Student: What is this target, and where does the binder sit on it?

Tutor: It is a CBS domain-containing protein from Ferrimonas, possibly just one domain of it. CBS domains are small folds that often sense nucleotides such as ATP or AMP. The binder is a nanobody, modelled against a loop running from Pro14 to Thr23, a helix carrying Asp26, Ile30 and Gln33, and a stretch from Val42 to Asn46. That surface is mostly greasy, with polar spots and one acid, Asp26. Nothing here has been tested at the bench: the structures and the effects on binding alike are a model's predictions.

Student: Here are the two starting sequences, each numbered straight along its chain rather than by an antibody scheme.
Target: MTRFQKVADYMHPPKVVLAPTQTITDALAIMQQSQAGWAPVVDSRNQLVGVLTEHDLLIDLWCCDYRPSMDLTVQELMQQQVVALSPRDLIRDLAEQICIDVEQVYPTSVMGRATALCSLSLKERVRQSKPAKPHQYPVVENGQLVGTMSRHDLLRALSPLYGESVAKAS
Starting binder: QVQLQESGGGLVQPGGSLRLSCAASGTISSNSYLGWYRQAPGKERELVASILLDIYINYAESVEGRFTISRDNVKNTLYLQMNSLKPEDTAMYYCRDYTDGSWGQGTQVTVSS

Folding the sequences together gives this model.
């Protein structure tokens, strides 16, 4: 059962989706209305071009001393380097891809990382810091947004494994 | 520049239905991000429904299941079908084109017995 389960079997239709030219004010209205802390961004051909998160918005507020520009657009604040899933990805192969931070498990160097960061201003270091691995991922096929999947969805798909050795005698 | 004109508002009893239209004088492409907002007396304008690429549709929680947003690209028109209307739906309704931030003039919806 779980051997052949795919992302497509557990993904959800995208709900909150934004356009890159949309103002942050309009994007916030949509995100807050849906209580969404994360939204994929698509272009006019439904191609995934980024993700906007609460993290991006809070960092921008801190960086502008809580006086943000009301003319900012989604494309100016969104994350453009986005890890996306395929509908054909197997559920059981995803743990390393989306849950394990390789840098924390196999660090290249504590001293080397610290040295590189010392040359930047505090605000530059904050903007360049990588957030923890995301809790939600866009699902794309041929670059087009076709769904979303969360760590909760992954656990839901894998949760029968915690019960399988107990449940079956036959 | 897109100029927007709402119509279809009116007085209706609770439980009734109305269909709002928003006609555009310019071209509304299938790629436009469009929305309906409303503003009740003494309140701020709030988002009711939005549509992107004719695919991504969002509703305010207060109207989900009762309102339906749609558009007709041939007629260059955005619609809001409002069913099971309640007195709290009473407001001036506006359409908005997010691409250039255009607003319509508004159409009044009043729900009272």
């Amino acid at each position: 059962m779980t051997r052949f389960q795919k992302v497509a079997d557990y993904m959800h239709p995208p709900k909150v989706v934004l356009a890159p030219t949309q103002t942050i004010t309009d994007a916030l209205a949509i995100m807050q209305q849906s209580q969404a802390g994360w939204a994929p961004v698509v272009d006019s051909r439904n191609q995934l071009v980024g993700v906007l998160t609460e993290h991006d918005l809070l960092i921008d507020l801190w960086c502008c001393d809580y006086r943000p520009s009301m003319d900012l657009t989604v494309q100016e604040l969104m994350q453009q380097q986005v890890v996306a899933l395929s509908p054909r990805d197997l559920i059981r192969d995803l743990a390393e891809q989306i849950c394990i931070d390789v840098e924390q498990v196999y660090p290249t160097s504590v001293m080397g990382r610290a040295t590189a960061l010392c040359s930047l201003s505090l605000k530059e270091r904050v903007r360049q810091s990588k957030p923890a691995k995301p809790h939600q991922y866009p699902v794309v096929e041929n670059g087009q947004l076709v769904g979303t999947m969360s760590r909760h969805d992954l656990l839901r798909a894998l949760s029968p494994l915690y019960g399988e050795s107990v449940a079956k005698a036959s | 520049q897109v100029q927007l004109q709402e119509s279809g508002g009116g007085l209706v009893q609770p439980g009734g239905s109305l269909r709002l239209s928003c006609a555009a004088s310019g071209t509304i492409s299938s790629n436009s991000y469009l929305g309906w907002y409303r503003q009740a007396p003494g309140k701020e304008r709030e988002l009711v429904a939005s549509i992107l690429l004719d695919i991504y549709i969002n509703y305010a929680e207060s109207v989900e299941g009762r309102f339906t947003i749609s558009r007709d690209n041939v007629k260059n028109t955005l619609y809001l079908q409002m069913n099971s209307l309640k007195p709290e739906d009473t407001a001036m309704y506006y359409c908005r084109d997010y691409t250039d931030g255009s607003w319509g003039q508004g159409t009044q919806v009043t729900v009272s017995s």
The first variant carries S50A and L52P, both in CDR2. Good or bad for binding?

Tutor: Bad, and by a large margin in the prediction, so the start remains the running best. Before, the binder's Leu52 sits against target Val17 and Leu18, while Ser50 only grazes target Ile30. Afterwards the model finds no binding pose it trusts. Proline is smaller than leucine and more rigid, which may cost greasy contact, but the pair can't be separated.

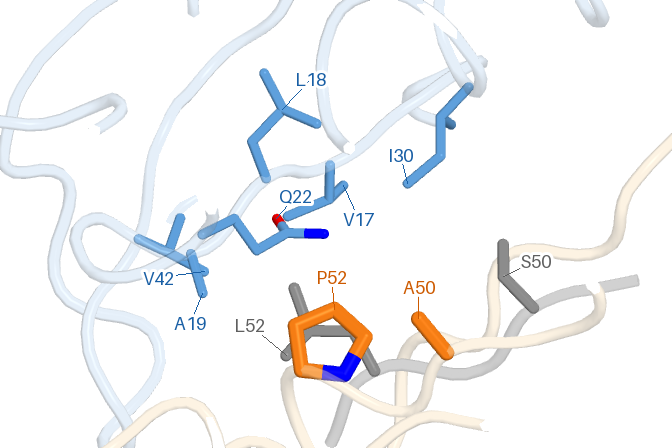
Close-up of S50A and L52P, with the old side chains gray, the new ones orange and target residues including Val17, Leu18 and Ile30 blue. The close-ups each come from a single predicted structure, whose polar contacts are dashed; the text counts only contacts that most of the models share.

Student: Next, Y98H and T99E in CDR3, made together on the start. Do they render the binder less effective at binding the target?

Tutor: No, more effective, by prediction, and this variant becomes the running best. Tyr98 of the binder rests on target Asp26, and Thr99 makes no lasting contact. In the variant, His98 touches target Gln22, Asp26 and Ile30, hydrogen-bonds to Gln22, and pairs backbone to backbone with Thr23. Glu99 hydrogen-bonds to target Thr21. Polar side chains plausibly suit this polar edge, though neither substitution is isolated.

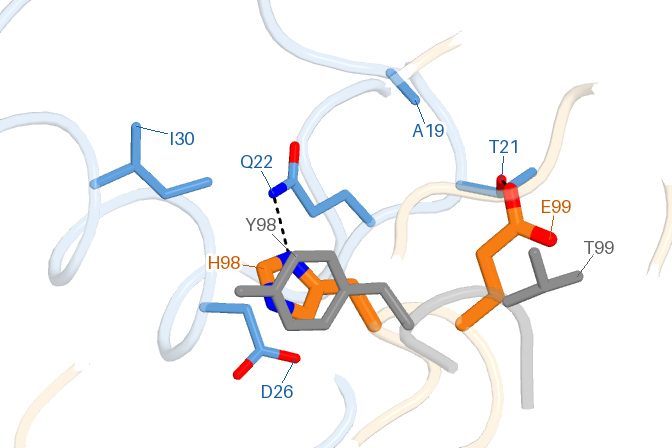
Close-up of Y98H and T99E beside target residues Thr21, Gln22, Asp26 and Ile30.

Student: I'm deciding whether to order the N58R variant, a single CDR2 substitution on that new running best. Does it bind better or worse?

Tutor: Worse; predicted binding drops sharply, and the running best stands. The side chain of the binder's Asn58 hydrogen-bonds to the backbone of target Lys15. With Arg58 there is no pose the model trusts. Arginine is longer and positively charged, so it may fit poorly next to a lysine.

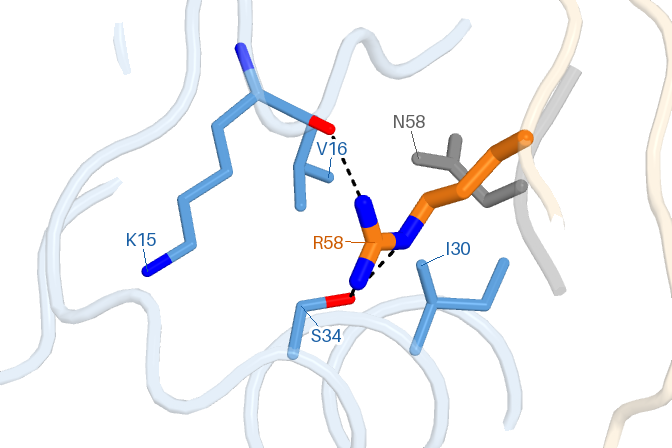
Close-up of N58R near target residues Lys15, Val16, Ile30 and Ser34.

Student: How would you classify the effect of Y33D in CDR1 plus R96L in CDR3: increased, decreased or unchanged binding?

Tutor: Decreased, and the predicted loss is large; nothing is carried forward. In the running best, Tyr33 hydrogen-bonds to the backbone of target Val17 and lies on Leu18, Gln22 and Ile30. The binder's Arg96 forms a salt bridge with target Asp26. The variant yields no dependable pose. Leucine has no charge to offer Asp26, which probably hurts, but Y33D may share the blame.

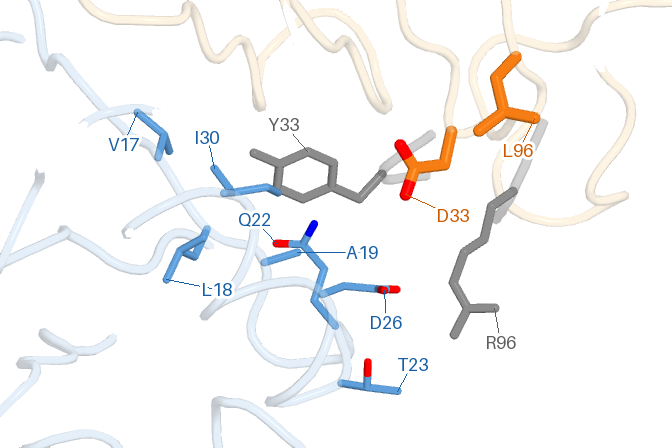
Close-up of Y33D and R96L, with target residues including Val17, Gln22, Asp26 and Ile30.

Student: Now Y33S alone, in CDR1. Good or bad?

Tutor: Good: it is predicted to bind better and becomes the running best. That is surprising on contacts alone. Tyr33 gives up its bond to target Val17 and its hold on Leu18 and Ile30, while Ser33 keeps only Gln22, with a hydrogen bond. Ser50 of the binder now reaches target Ile30, but His98 loses its hydrogen bond to Gln22. The contacts don't account for the gain; perhaps a smaller side chain simply fits better here.

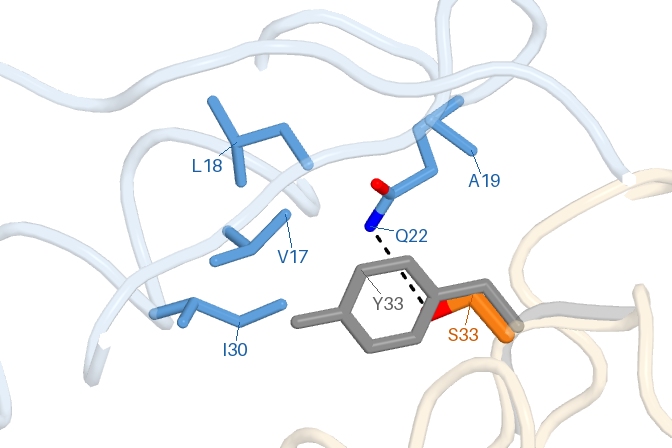
Close-up of Y33S near target residues Val17, Leu18, Ala19, Gln22 and Ile30.

Student: Does combining L52V in CDR2 with E99G in CDR3 make the binder less effective?

Tutor: Yes, less effective in the prediction, so the running best is unchanged. Leu52 covers target Val17, Leu18 and Ala19; Val52 only just reaches Val17. Glu99 hydrogen-bonds to target Thr21, and Gly99, with no side chain, can't. The binder's Asn31 also loses target Ser44, although Leu53 gains Val42. Lost greasy bulk and a lost polar contact both look costly, in unknown proportion.

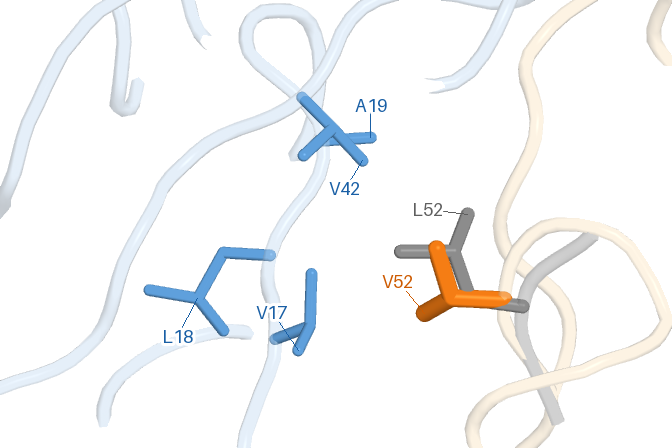
Close-up of L52V near target residues Val17, Leu18, Ala19 and Val42.

Student: Suppose I were choosing whether to order S33M, in CDR1, with Y56L, in CDR2. Better or worse than the running best?

Tutor: Much worse, as predicted, and it is set aside. Ser33 hydrogen-bonds to target Gln22. Tyr56 lies over target Pro14, Val17 and Asn46 and hydrogen-bonds to Asn46. No credible pose survives the double change. Leucine is greasy but has neither tyrosine's ring nor its hydroxyl, a likely handicap; methionine's part remains unknown.

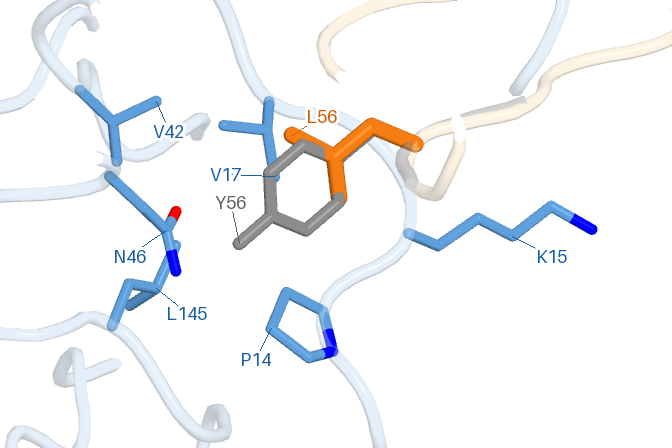
Close-up of Y56L, with the variant laid onto the earlier design's pose, near target residues Pro14, Val17, Asn46 and Leu145.

Student: Then S50N in CDR2 and H98R in CDR3. Increased, decreased or unchanged?

Tutor: Decreased, with a large predicted drop, so the running best holds. Here the contacts mislead. Asn50 still touches target Ile30, as Ser50 does. His98 touches target Asp26 and Ile30, whereas Arg98 spreads over Thr21, Gln22, Thr23 and Asp26 and hydrogen-bonds to the backbone of Thr21. Against that, Glu99 loses its hydrogen bond to Thr21. That seems too little to explain so large a fall.

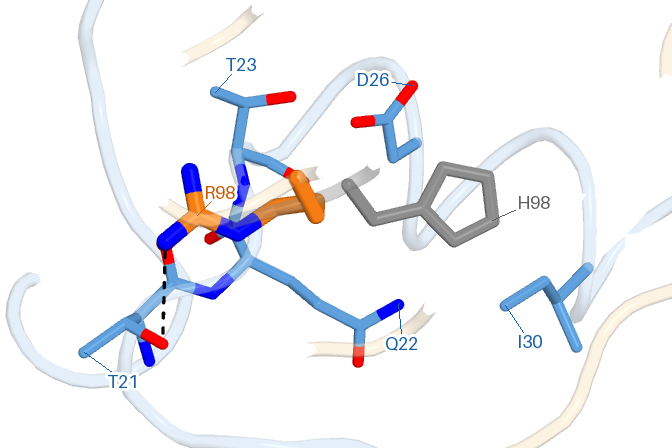
Close-up of H98R near target residues Thr21, Gln22, Thr23, Asp26 and Ile30.

Student: S33G in CDR1 with Y56R in CDR2: good or bad for binding?

Tutor: Bad, again by a wide predicted margin; the running best stays. Gly33 has no side chain to hydrogen-bond with target Gln22, and Arg56 replaces the tyrosine that covers Pro14, Val17 and Asn46. The model offers no reliable pose. A charged chain probably suits that partly greasy patch less well than an aromatic ring, but the two changes came together.

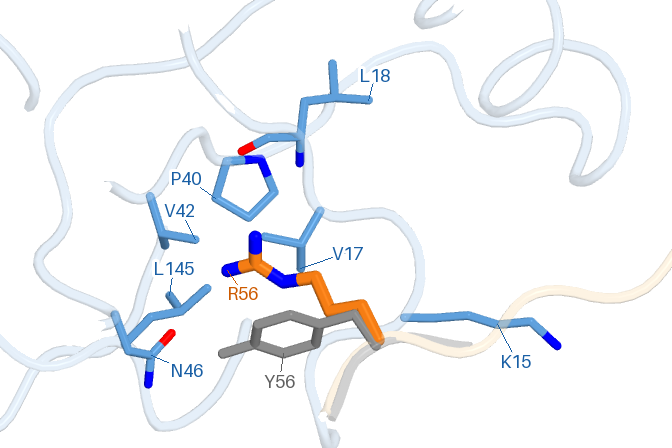
Close-up of Y56R, with the variant laid onto the earlier design's pose, near target residues including Lys15, Val17, Asn46 and Leu145.

Student: Would L53A in CDR2 and R96N in CDR3 leave the binder less effective?

Tutor: Yes, far less effective by prediction, and neither is kept. Leu53 sits on target Ser44 and Asn46, but Ala53 reaches only Asn46. Arg96 has its salt bridge with target Asp26, and Asn96 makes no lasting contact. The whole pose shifts: Ser33 lets go of Gln22, and a few new contacts, such as the binder's Tyr37 on Asp26, don't make up for it. Losing the positive charge opposite Asp26 is a reasonable suspect, not a proven one.

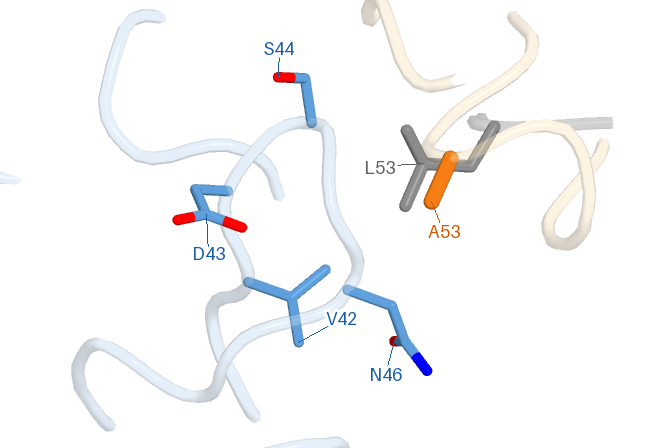
Close-up of L53A near target residues Val42, Asp43, Ser44 and Asn46.

Student: Y56F by itself, in CDR2, is next. If I were deciding on an order, is it better or worse?

Tutor: Worse; predicted binding falls, though not as drastically as in some variants. The running best keeps Tyr56. This is a clean comparison: Phe56 still covers target Pro14, Val17 and Asn46, and only the hydrogen bond to Asn46 disappears. The hydroxyl therefore appears to matter as well as the ring.

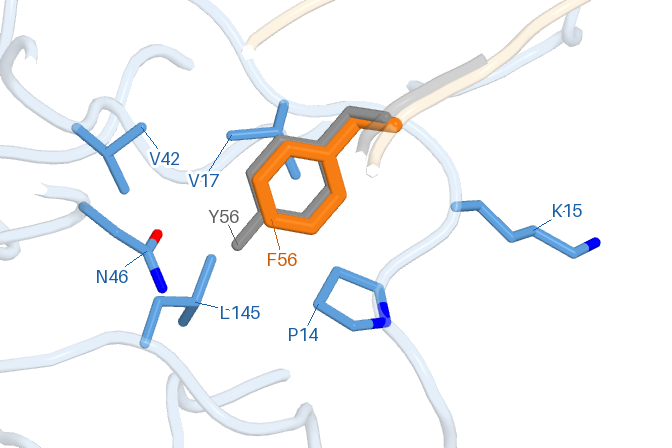
Close-up of Y56F near target residues Pro14, Lys15, Val17, Val42, Asn46 and Leu145.

Student: How do you classify L52M in CDR2 with H98Y in CDR3?

Tutor: Decreased, according to the prediction, so the running best is untouched. Met52 keeps target Leu18 and Ala19 but loses Val17. Tyr98 touches Gln22 and Asp26 and forms a backbone hydrogen bond to Thr21, but gives up Ile30. Elsewhere, Ser33 loses Gln22 and Ser50 loses Ile30, while Asn58 gains a hydrogen bond to target Ser34. The losses may outweigh the gains, but the contacts can't say which substitution matters more.

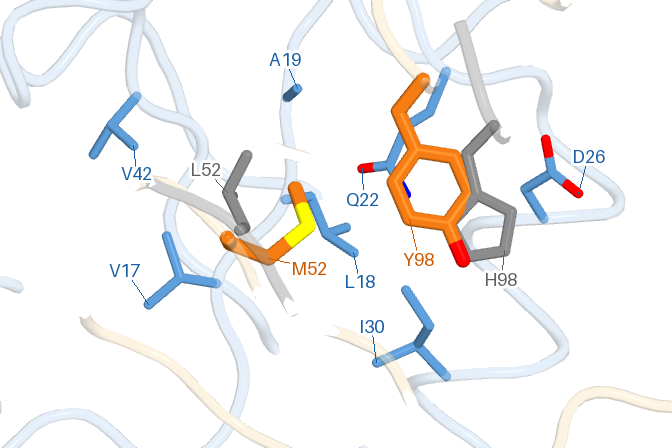
Close-up of L52M and H98Y, with target residues including Val17, Leu18, Gln22, Asp26 and Ile30.

Student: And Y56F together with N58F, both in CDR2: good or bad?

Tutor: Bad, by prediction, and the running best remains. Phe56 again lacks the hydrogen bond to target Asn46, though it picks up Leu145. Asn58 trades its hydrogen bond to the backbone of Lys15 for greasy contact with Ile30, Gln33 and Ser34. More greasy surface doesn't seem to repay two lost polar contacts. Y56F is already predicted to hurt alone, so the share due to N58F is unclear.

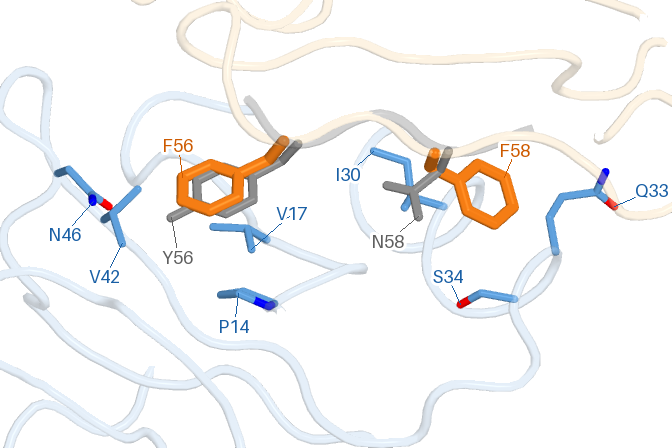
Close-up of Y56F and N58F, with target residues including Pro14, Val17, Ile30, Gln33 and Asn46.

Student: Does S33V in CDR1 with L52F in CDR2 make the binder less effective?

Tutor: No, more effective, the model predicts, and this variant becomes the running best. Phe52 keeps target Val17, Leu18 and Ala19 and adds Val42. Val33 still touches Gln22 but can't hydrogen-bond to it; His98 now does so instead. Glu99 loses its hydrogen bond to Thr21. A larger aromatic side chain plausibly suits the greasy patch under position 52, though the gain belongs to the pair.

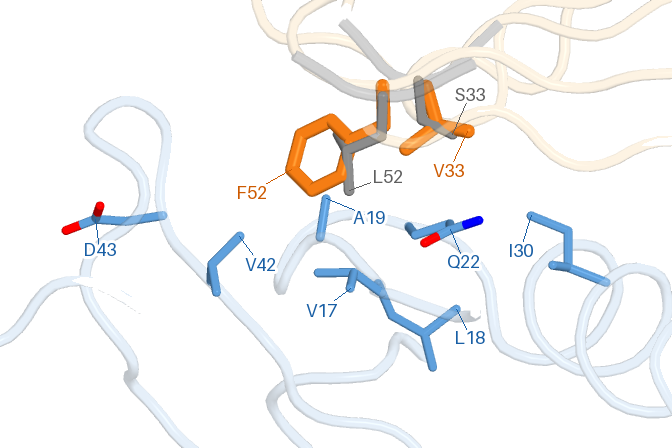
Close-up of S33V and L52F, with target residues including Val17, Leu18, Ala19, Gln22 and Val42.

Student: From there, V33Y in CDR1 with F52V in CDR2. Would that variant be better or worse to order?

Tutor: Worse, with a large predicted drop; the running best keeps Val33 and Phe52. Val33 rests on target Gln22, and Phe52 covers Val17, Leu18, Ala19 and Val42. With both replaced, no pose is trustworthy. Val52 is probably too small to fill phenylalanine's place, and Tyr33 may be too bulky, but the pair hides their shares.

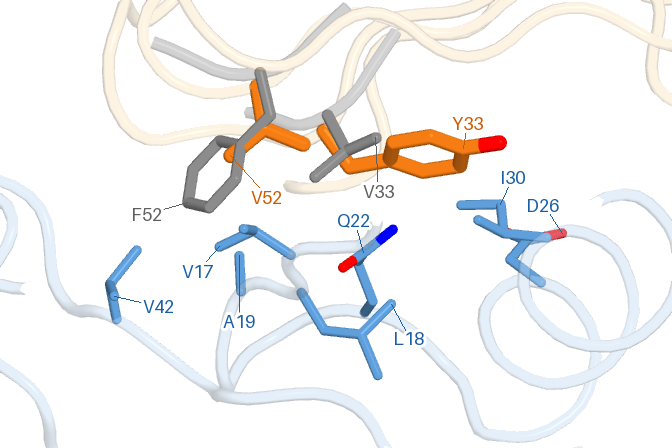
Close-up of V33Y and F52V, with target residues including Val17, Leu18, Gln22, Ile30 and Val42.

Student: So which design is best overall?

Tutor: The one with Val33, Phe52, His98 and Glu99, which is predicted to bind far better than the start.
Final binder: QVQLQESGGGLVQPGGSLRLSCAASGTISSNSVLGWYRQAPGKERELVASIFLDIYINYAESVEGRFTISRDNVKNTLYLQMNSLKPEDTAMYYCRDHEDGSWGQGTQVTVSS

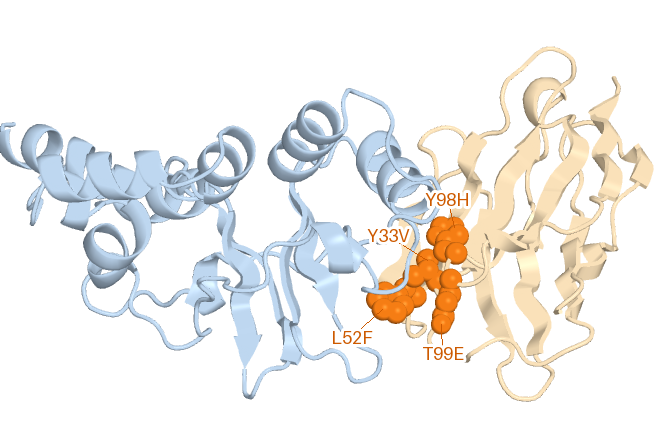
The whole final complex, target pale blue and binder pale orange, with the side chains that differ from the start as orange spheres.

Student: What does this target want from a binder, then?

Tutor: The predictions favor a large greasy side chain at position 52, over target Val17, Leu18, Ala19 and Val42. Phenylalanine is in the best design, and valine, methionine and proline all appear in weaker variants, though always with a partner change. Position 56 wants tyrosine, for both its ring and its hydrogen bond to Asn46; the Y56F variant is the clearest evidence. Position 58 favors asparagine, bonded to the backbone of Lys15, and arginine there is best avoided.

At position 96, keep a positive charge facing Asp26; both variants without it fare far worse, though each carries a second change. Position 33 seems to favor a modest side chain: serine alone beats tyrosine, and valine does well alongside Phe52. At 98 and 99, histidine and glutamate suit the polar edge around Thr21 and Gln22, but they arrived together. Leu53, on Ser44 and Asn46, is worth keeping, with less certainty. Finally, don't just count contacts: Y33S loses some and is predicted to improve, while H98R with S50N gains some and is predicted to fail.